Side-chain chemistry of a nanobody against a Candidatus Thioglobus methyltransferase domain

How do you cover a surface that mixes greasy side chains with charged ones? That is the problem at this site on a methyltransferase type 12 domain-containing protein from Candidatus Thioglobus. Its helices, strands and loops put leucines and a phenylalanine beside lysines, asparagines and an aspartate, so a binder has to bury nonpolar surface without stranding polar groups. The structures and binding effects below all come from computation rather than experiment.

Target sequence: MIDIGCGVSILADNLLAKGFNNISLLELSTIALETLKHRLKKSADKLTLYNENILDFESDSTFKLWHDRAVFHFLTDPKDQQTYLQKLDQYLQKDGLFLLATFSPDGPKECSKLNIVQYDQTKICNLLGDKFSLIKTLNEKHPHPNGSIQSFNYFLFQKTK

Starting nanobody: QVQLQESGGGLEQAGDSLRLSCAASGLTVTYYDSGWFRQAPGKEREFVAYISDVLDSTYYTNSVKGRFTISRDNAKNTVYLQMNSLKPEDTAVYYCARDVLRPLRGLGDDWEYWGQGTQVTVSS

Predicted structure:
Amino acid sequence: MIDIGCGVSILADNLLAKGFNNISLLELSTIALETLKHRLKKSADKLTLYNENILDFESDSTFKLWHDRAVFHFLTDPKDQQTYLQKLDQYLQKDGLFLLATFSPDGPKECSKLNIVQYDQTKICNLLGDKFSLIKTLNEKHPHPNGSIQSFNYFLFQKTK
Amino acid sequence: QVQLQESGGGLEQAGDSLRLSCAASGLTVTYYDSGWFRQAPGKEREFVAYISDVLDSTYYTNSVKGRFTISRDNAKNTVYLQMNSLKPEDTAVYYCARDVLRPLRGLGDDWEYWGQGTQVTVSS
């Protein structure tokens, strides 16, 4: 699997603690990756780390699972969205799973003072086209420390072509 | 619709081996996580083992590590549980389950698809 923009997430920690392997992390921030390595110590040697921008991502590997939680929605330029989707198509195996979480249309329009693009099912399905089949959707609401509610849409796709 | 059917249960002696099978039909995705659970009389259903297709990885509850092996044959849509060195405490109804992305969602018994169960009885 690959996790796009792992940031400060403990997802890798939890997967490694359960004895999972074949985990790749893509993160632009060198500081975030060094923090993760320091936290995981020797267990970090079991990870494949890409200190890269997703838009410039290159790998000798392909993946069965592409996980993106709240990274794709920062791509507000349609050209950047298409570049991301080209990387997704190139590095996700046929029959592979794409799990995407974005702010929903009733959710925030910004994250960390940066603009985002909100997605519903219709919008994301139109972008992905017929190479991807929608398997599941989920809407989830998360309270923010400032008292607001962050509404997320989760989309699970299978790459069919 | 997804349907799961366990087979291979029976009466065994302590120290014996048994292989359970779980055949699936109506699968809608290529990569599933597959799991085995068991329920002893008067107890809650407990996790035994799972295999993740997307992570190519297995995970076992502590009481079965080194004795039980989960495996799959994706061409036959079948998952197996090889149970070696059986103990009387392994006596239970064994259920197979399937779902997607269970490593990201935890090991609870809230899986989407379940079989009807097969009885395993181990006498001392």
């Amino acid at each position: 699997m690959i996790d796009i923009g792992c940031g400060v997430s403990i997802l890798a920690d939890n997967l490694l603690a359960k004895g999972f392997n074949n985990i790749s992390l893509l993160e632009l921030s060198t500081i975030a990756l060094e923090t993760l390595k320091h936290r995981l110590k020797k267990s970090a040697d079991k990870l494949t780390l890409y200190n890269e921008n997703i838009l410039d991502f290159e790998s000798d590997s392909t993946f069965k699972l592409w996980h993106d939680r709240a990274v794709f929605h920062f791509l507000t330029d349609p050209k950047d969205q298409q570049t991301y989707l080209q990387k997704l198509d190139q590095y996700l195996q046929k029959d592979g799973l794409f799990l995407l979480a974005t702010f929903s249309p009733d959710g925030p329009k910004e994250c960390s003072k940066l603009n985002i693009v909100q997605y519903d099912q219709t919008k994301i399905c139109n972008l992905l086209g017929d190479k991807f089949s929608l398997i599941k959707t989920l809407n989830e609401k998360h309270p923010h420390p400032n008292g607001s509610i962050q509404s997320f849409n989760y989309f699970l796709f299978q790459k069919t072509k | 619709q997804v349907q799961l059917q366990e087979s291979g249960g029976g009466l065994e002696q302590a120290g014996d081996s048994l292989r359970l099978s779980c055949a699936a039909s109506g699968l809608t995705v290529t990569y599933y996580d597959s799991g085995w659970f068991r329920q002893a009389p008067g107890k809650e259903r407990e996790f035994v083992a799972y295999i993740s297709d997307v992570l190519d990885s297995t995970y076992y509850t502590n009481s079965v590590k080194g004795r039980f092996t989960i495996s799959r044959d994706n061409a036959k849509n079948t998952v197996y549980l090889q149970m070696n060195s059986l103990k009387p405490e392994d006596t239970a109804v064994y259920y197979c389950a399937r779902d997607v992305l269970r490593p990201l969602r935890g090991l609870g018994d809230d899986w989407e698809y379940w079989g009807q169960g097969t009885q395993v009885t181990v006498s001392s």

Numbering runs sequentially along each chain, with no antibody scheme. Each mutant is built on and compared with the baseline, meaning the best design so far, and the mutated residues always belong to the binder.

1. P103L changes a CDR3 proline that rests against target Phe20. Its predicted effect on binding is favorable, and this mutant becomes the baseline. Leu103 reaches target Leu15 instead, while binder Tyr59 picks up Phe20 and binder Leu107 meets target Lys18. The longer nonpolar side chain probably covers the helix better.

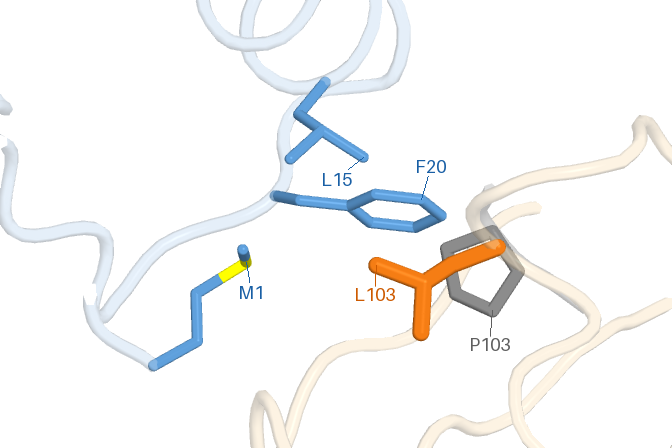
P103L near target Met1, Leu15 and Phe20, with the old side chain gray, the new one orange and target residues blue. Dashes in these pictures mark polar contacts in a single prediction; the text follows the consensus of the predictions, so the two can differ.

2. Next is Y31I, in CDR1, where the tyrosine lies against target Lys64, Asp95 and Gly96. Predicted binding is greatly diminished. Ile31 contacts target Leu97 instead, and binder Val54 loses Lys64. A short, branched side chain apparently cannot replace a broad ring along this loop.

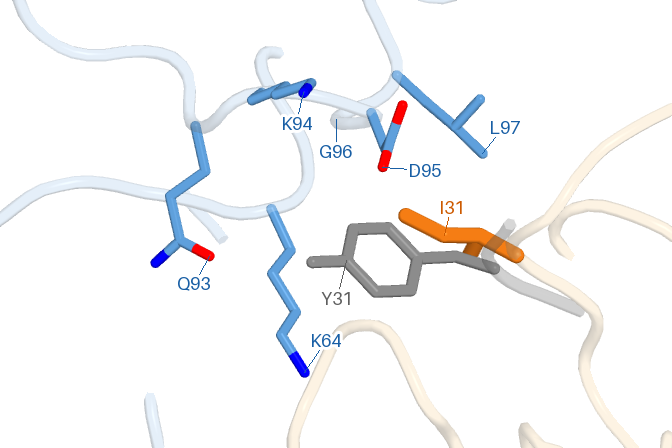
Y31I with the target's Lys64 and the stretch from Gln93 to Leu97.

3. L103E and L104T together replace the CDR3 leucines touching target Leu15 and Leu11, respectively. Predicted binding worsens sharply. The model finds no reliable placement for this mutant, so there are no new contacts to read. Putting a charge and a hydroxyl against nonpolar surface is a plausible cause, but their shares cannot be separated.

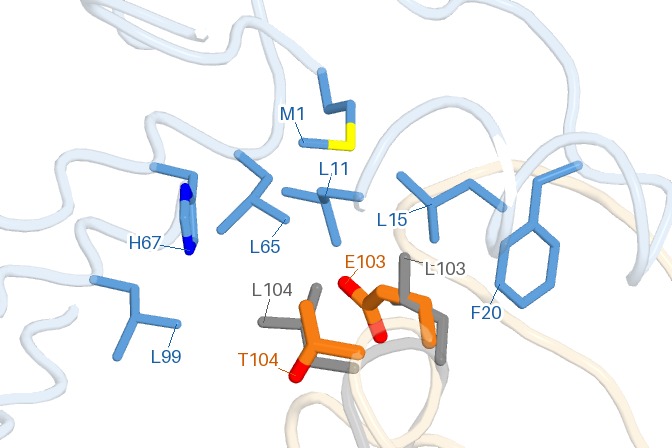
L103E and L104T with nearby target residues, including Leu11, Leu15 and Phe20.

4. T30Y replaces a CDR1 threonine that touches target Asp95 and hydrogen-bonds through its backbone to target Gln158. Following this mutation, the nanobody is expected to bind more weakly. Tyr30 makes no lasting contact with the target, which suggests that the ring fits poorly here and pulls the backbone away.

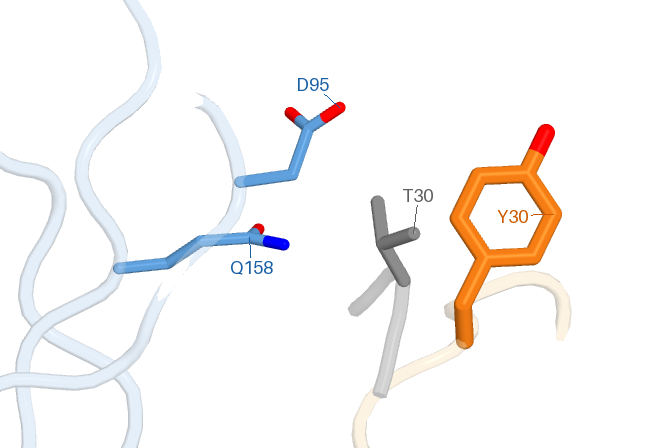
T30Y beside target Asp95 and Gln158.

5. T58S trims a CDR2 threonine that only grazes target Lys18 and Phe20. The computed effect on binding is about neutral, and the baseline stays. Ser58 still brushes Phe20, so the missing methyl group was probably doing little at the interface.

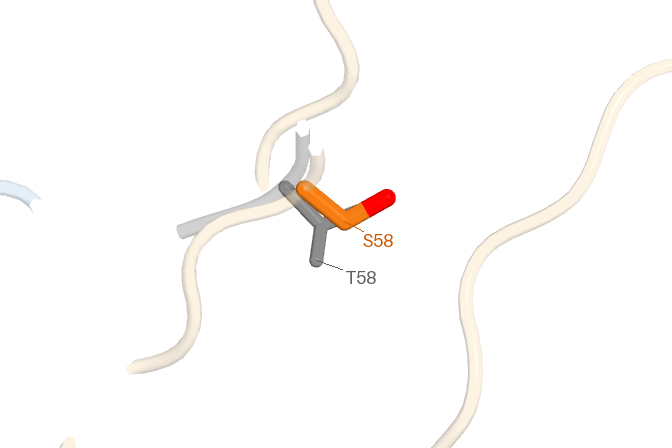
T58S, with no target residue close enough to be drawn.

6. This mutant combines Y50G, removing a CDR2 ring from target Phe20, with L104D, at the contact with target Leu11. Predicted binding is essentially unaffected, and neither mutation is kept. Gly50 has no stable contact, while Asp104 stays against Leu11. Binder Val54 and Val100 gain target Leu97, but backbone hydrogen bonds from binder Asp53 and Leu55 disappear. Gains may offset losses, though the contacts do not really explain why such drastic changes are tolerated.

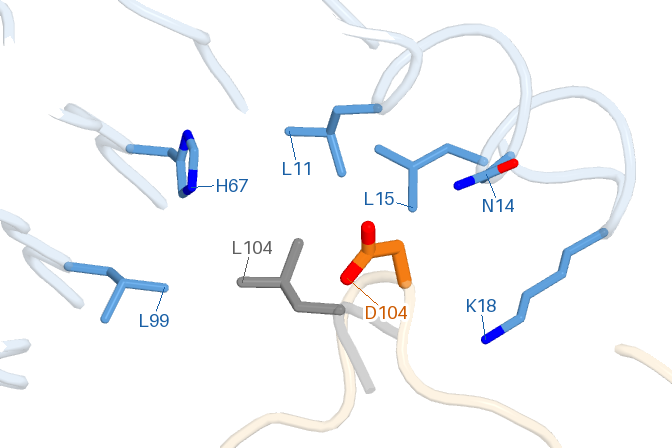
L104D among target residues including Leu11, Leu15 and His67.

7. Y50F and Y59F remove the hydroxyls from CDR2 tyrosines, both touching target Phe20 and the latter also target Lys18. Predicted binding improves, and the pair enters the baseline. Both rings keep their partners. Elsewhere, binder Asp99 loses its salt bridge to target Lys136, and binder Arg105 no longer sits close to that like charge. Plain rings may be cheaper to bury beside Phe20, but neither mutation can be credited alone.

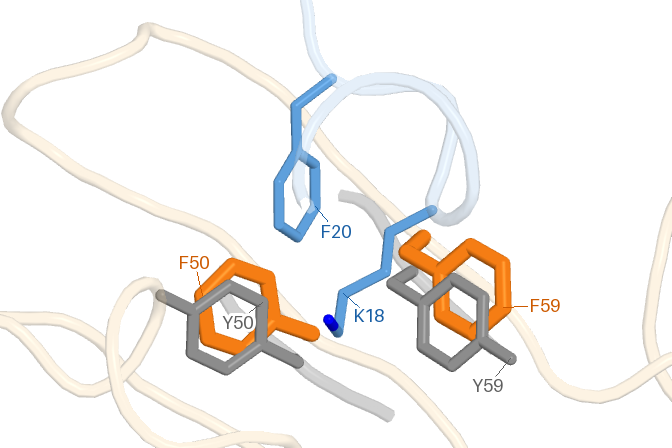
Y50F and Y59F beside target Lys18 and Phe20.

8. L55W enlarges a CDR2 leucine that contacts target Met1 and Phe20 and makes a backbone hydrogen bond to target Asn22. With this mutation, modelled binding is weaker. Trp55 adds target Leu15 and Leu65 but loses the hydrogen bond. Binder Ser57 also loses its bond to the backbone of target Asn21, and binder Phe59 leaves Lys18. The indole seems to gain contact by displacing its own loop.

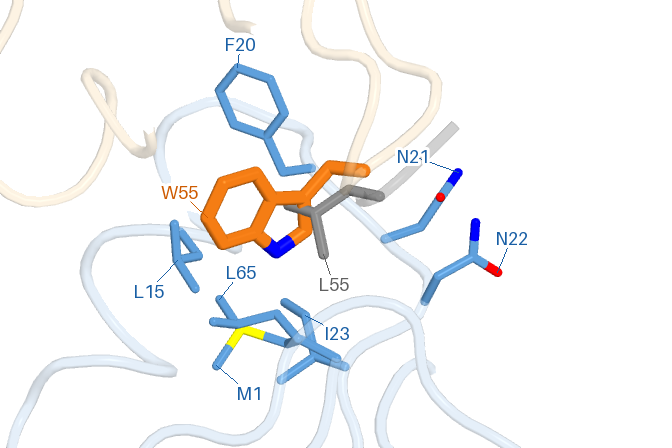
L55W among target residues including Met1, Leu15, Phe20, Asn22 and Leu65.

9. T30A shortens the threonine at target Asp95 and Gln158, while D56N neutralizes a CDR2 aspartate that forms a salt bridge with target Lys64. The predicted effect is strongly detrimental. Ala30 preserves the threonine's contacts, whereas Asn56 merely skims target Asn21 and Asn22. The lost charge pair is the likelier cause, although this mutant does not isolate it.

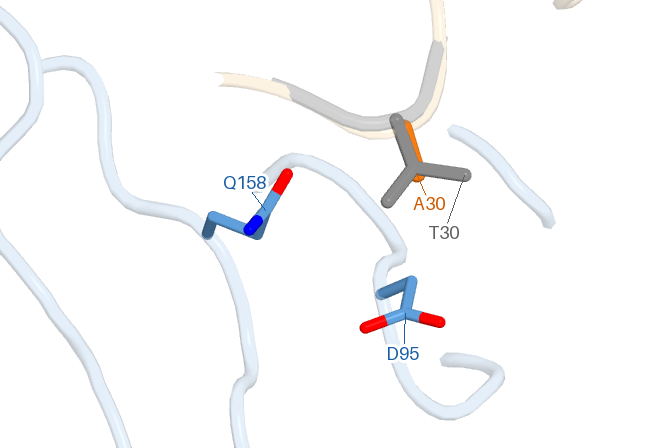
T30A next to target Asp95 and Gln158.

10. Consider L107N, at a CDR3 leucine lying against target Lys18. Computed binding is about unchanged, so the baseline keeps leucine. Asn107 makes only glancing contact with the lysine, suggesting that this peripheral interaction contributes little.

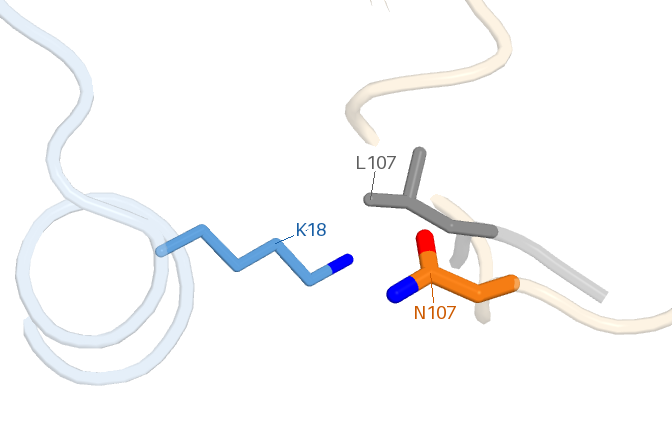
L107N beside target Lys18.

11. S57F replaces the serine that touches target Phe20 and hydrogen-bonds to the Asn21 backbone. It comes with L101F, at a CDR3 leucine seated against target Leu65, Leu97 and Leu99. Predicted binding worsens greatly. The nanobody shifts: Phe57 lies along target Lys18 to Phe20 without the hydrogen bond, and Phe101 keeps Leu99 but moves toward target Lys136, Tyr154 and Leu156. Binder Thr30 loses its contacts too. One or both rings are probably too large for the original fit.

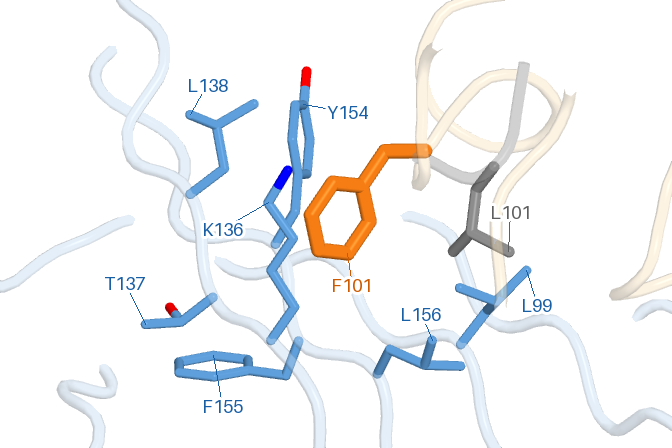
L101F with target residues including Leu99, Lys136, Tyr154 and Leu156, the old binder being laid onto the new pose.

12. D56L removes the aspartate paired with target Lys64, and D99S removes a CDR3 aspartate now only just reaching target Lys136. After these mutations, the nanobody is expected to bind far more weakly. No trustworthy pose emerges. Since Asp99 was hardly engaged, suspicion again falls on losing Asp56, though Asp99 could also help shape its own loop.

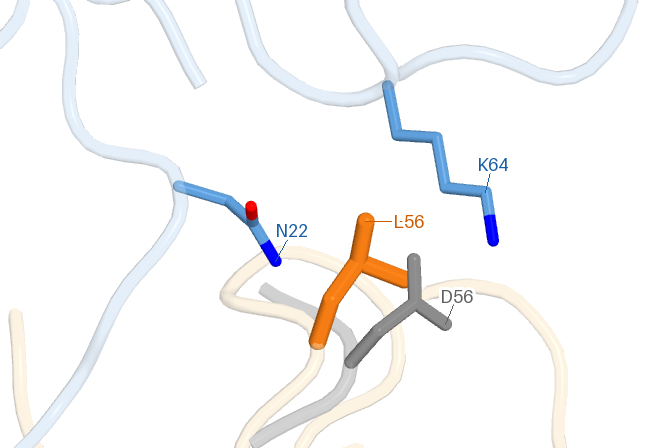
D56L near target Asn22 and Lys64, with the mutant laid onto the earlier design's pose.

13. L55H returns to the leucine that touches target Met1 and Phe20 and bonds through its backbone to Asn22. Its effect on predicted binding is very unfavorable. His55 keeps Met1 and hydrogen-bonds to the target's Asn21 backbone, but gives up Phe20 and Asn22. Taken with the tryptophan result, this suggests that leucine's shape matters as well as its nonpolar character.

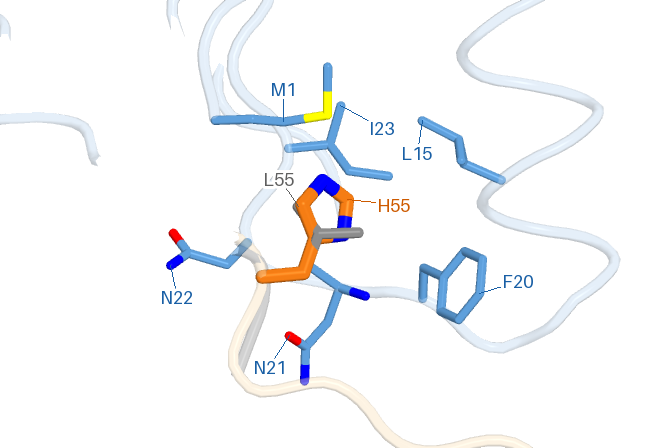
L55H with target Met1, Leu15 and Phe20 through Ile23.

14. F59M swaps the ring against target Lys18 and Phe20 for a flexible chain, and L104T shortens the leucine on target Leu11. Modelled binding is much reduced. Met59 retains both partners, but Thr104 only brushes target Leu11, His67 and Leu99, and binder Leu107 leaves Lys18. Looser packing at either position could be responsible. The tolerance of Asp104 in mutant 6 argues against blaming polarity alone.

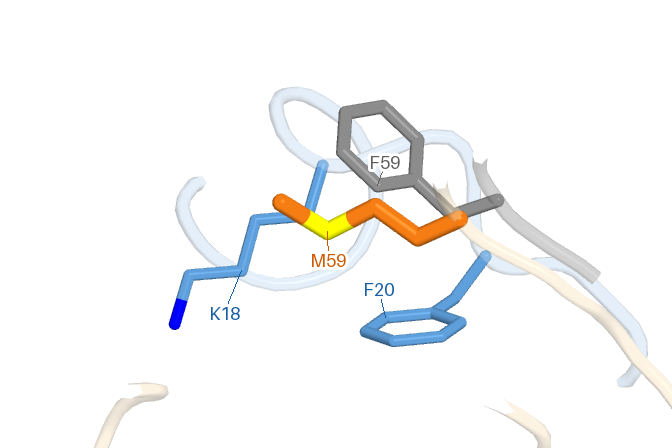
F59M against target Lys18 and Phe20.

15. T30G strips the side chain from the position at target Asp95 and Gln158, while V54S replaces a CDR2 valine touching target Lys64 and Leu65. Predicted binding falls steeply. Gly30 has no persistent contact, and Ser54 retains only Leu65. Binder Val29 loses target Ile135 and Gln158, while binder Tyr31 moves onto them and off Lys64. Glycine's flexibility may unsettle CDR1, but the valine's loss could matter as well.

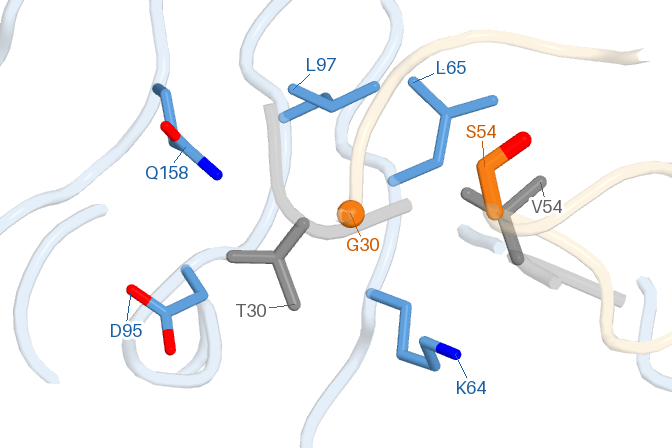
T30G and V54S with target Lys64, Leu65, Asp95, Leu97 and Gln158.

16. L103P puts the original proline in place of the leucine touching target Leu15. With it, the nanobody is predicted to bind much more weakly. Pro103 returns to target Phe20 and leaves Leu15, and binder Val29 loses target Gln158. This supports the idea that reaching the helix matters, now with both CDR2 phenylalanines present.

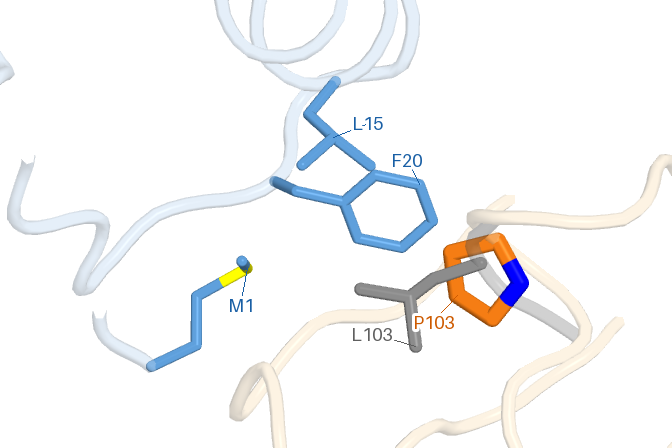
L103P near target Met1, Leu15 and Phe20.

17. L103F places an aromatic ring at that same contact with target Leu15. The computed effect on binding is favorable, making this the new baseline. Phe103 holds Leu15 and also reaches target Met1 and Leu65, while binder Tyr31 gains a hydrogen bond to target Gln93. The ring probably fills a nonpolar hollow that leucine only partly occupies.

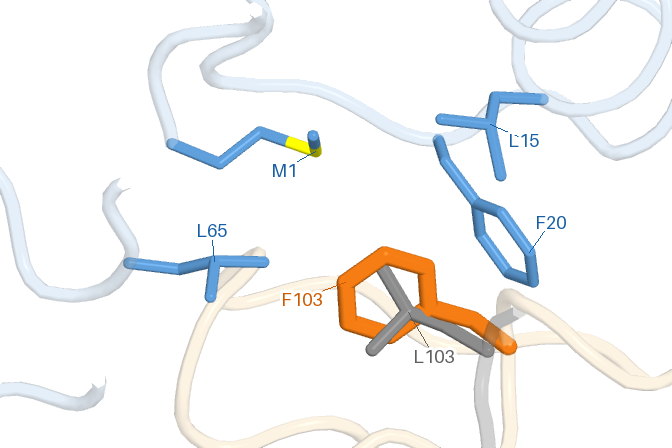
L103F with target Met1, Leu15, Phe20 and Leu65.

18. T30K lengthens the residue at target Asp95 and Gln158, and F103S removes the ring from target Met1, Leu15 and Leu65. Predicted binding is diminished. Lys30 keeps the threonine's contacts without forming a salt bridge to Asp95. Ser103 touches only target Phe20, and binder Leu104 slides from Leu11 to Leu15. Emptying the hollow is the likelier cause, although the mutations are not separated.

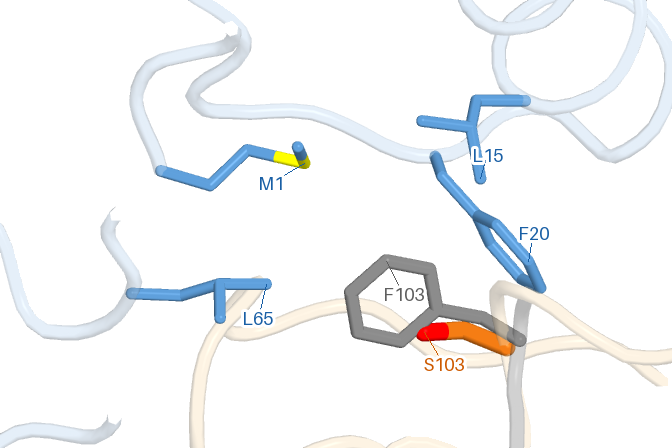
F103S with target Met1, Leu15, Phe20 and Leu65.

The best design overall is mutant 17, which carries Y50F, Y59F and P103F relative to the start. Its predicted binding is far better than the starting nanobody's, and its interface is modelled with confidence.

Final sequence: QVQLQESGGGLEQAGDSLRLSCAASGLTVTYYDSGWFRQAPGKEREFVAFISDVLDSTFYTNSVKGRFTISRDNAKNTVYLQMNSLKPEDTAVYYCARDVLRFLRGLGDDWEYWGQGTQVTVSS

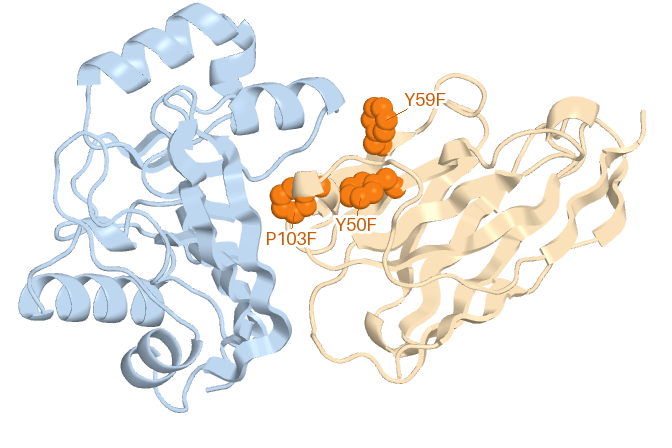
The whole final complex, with the target pale blue, the binder pale orange and the side chains that differ from the start as orange spheres.

So what does this target want? The predictions favor a large nonpolar side chain at binder position 103, with phenylalanine the best tried, spanning target Met1, Leu15 and Leu65. Around target Phe20 they favor leucine at 55 and phenylalanines at 50 and 59, the latter two tested only together. At the target's Asp95 loop they favor the broad ring of Tyr31, beside a residue such as Thr30 that preserves the backbone hydrogen bond to Gln158.

Binder Val54, Ser57 and Leu101 look worth keeping, although each was changed only as part of a pair. The same goes for Asp56, with the added doubt that its salt bridge to target Lys64 is not among the final model's contacts. Positions 58 and 107 tolerate the substitutions tried, and the evidence at 104 is mixed.

The predictions argue against proline at 103, isoleucine at 31, tyrosine at 30, and tryptophan or histidine at 55. They also disfavor the paired mutants that put a polar residue at 103 or threonine at 104. Extra bulk appears to pay where it fills nonpolar space without costing the surrounding loops their hydrogen bonds.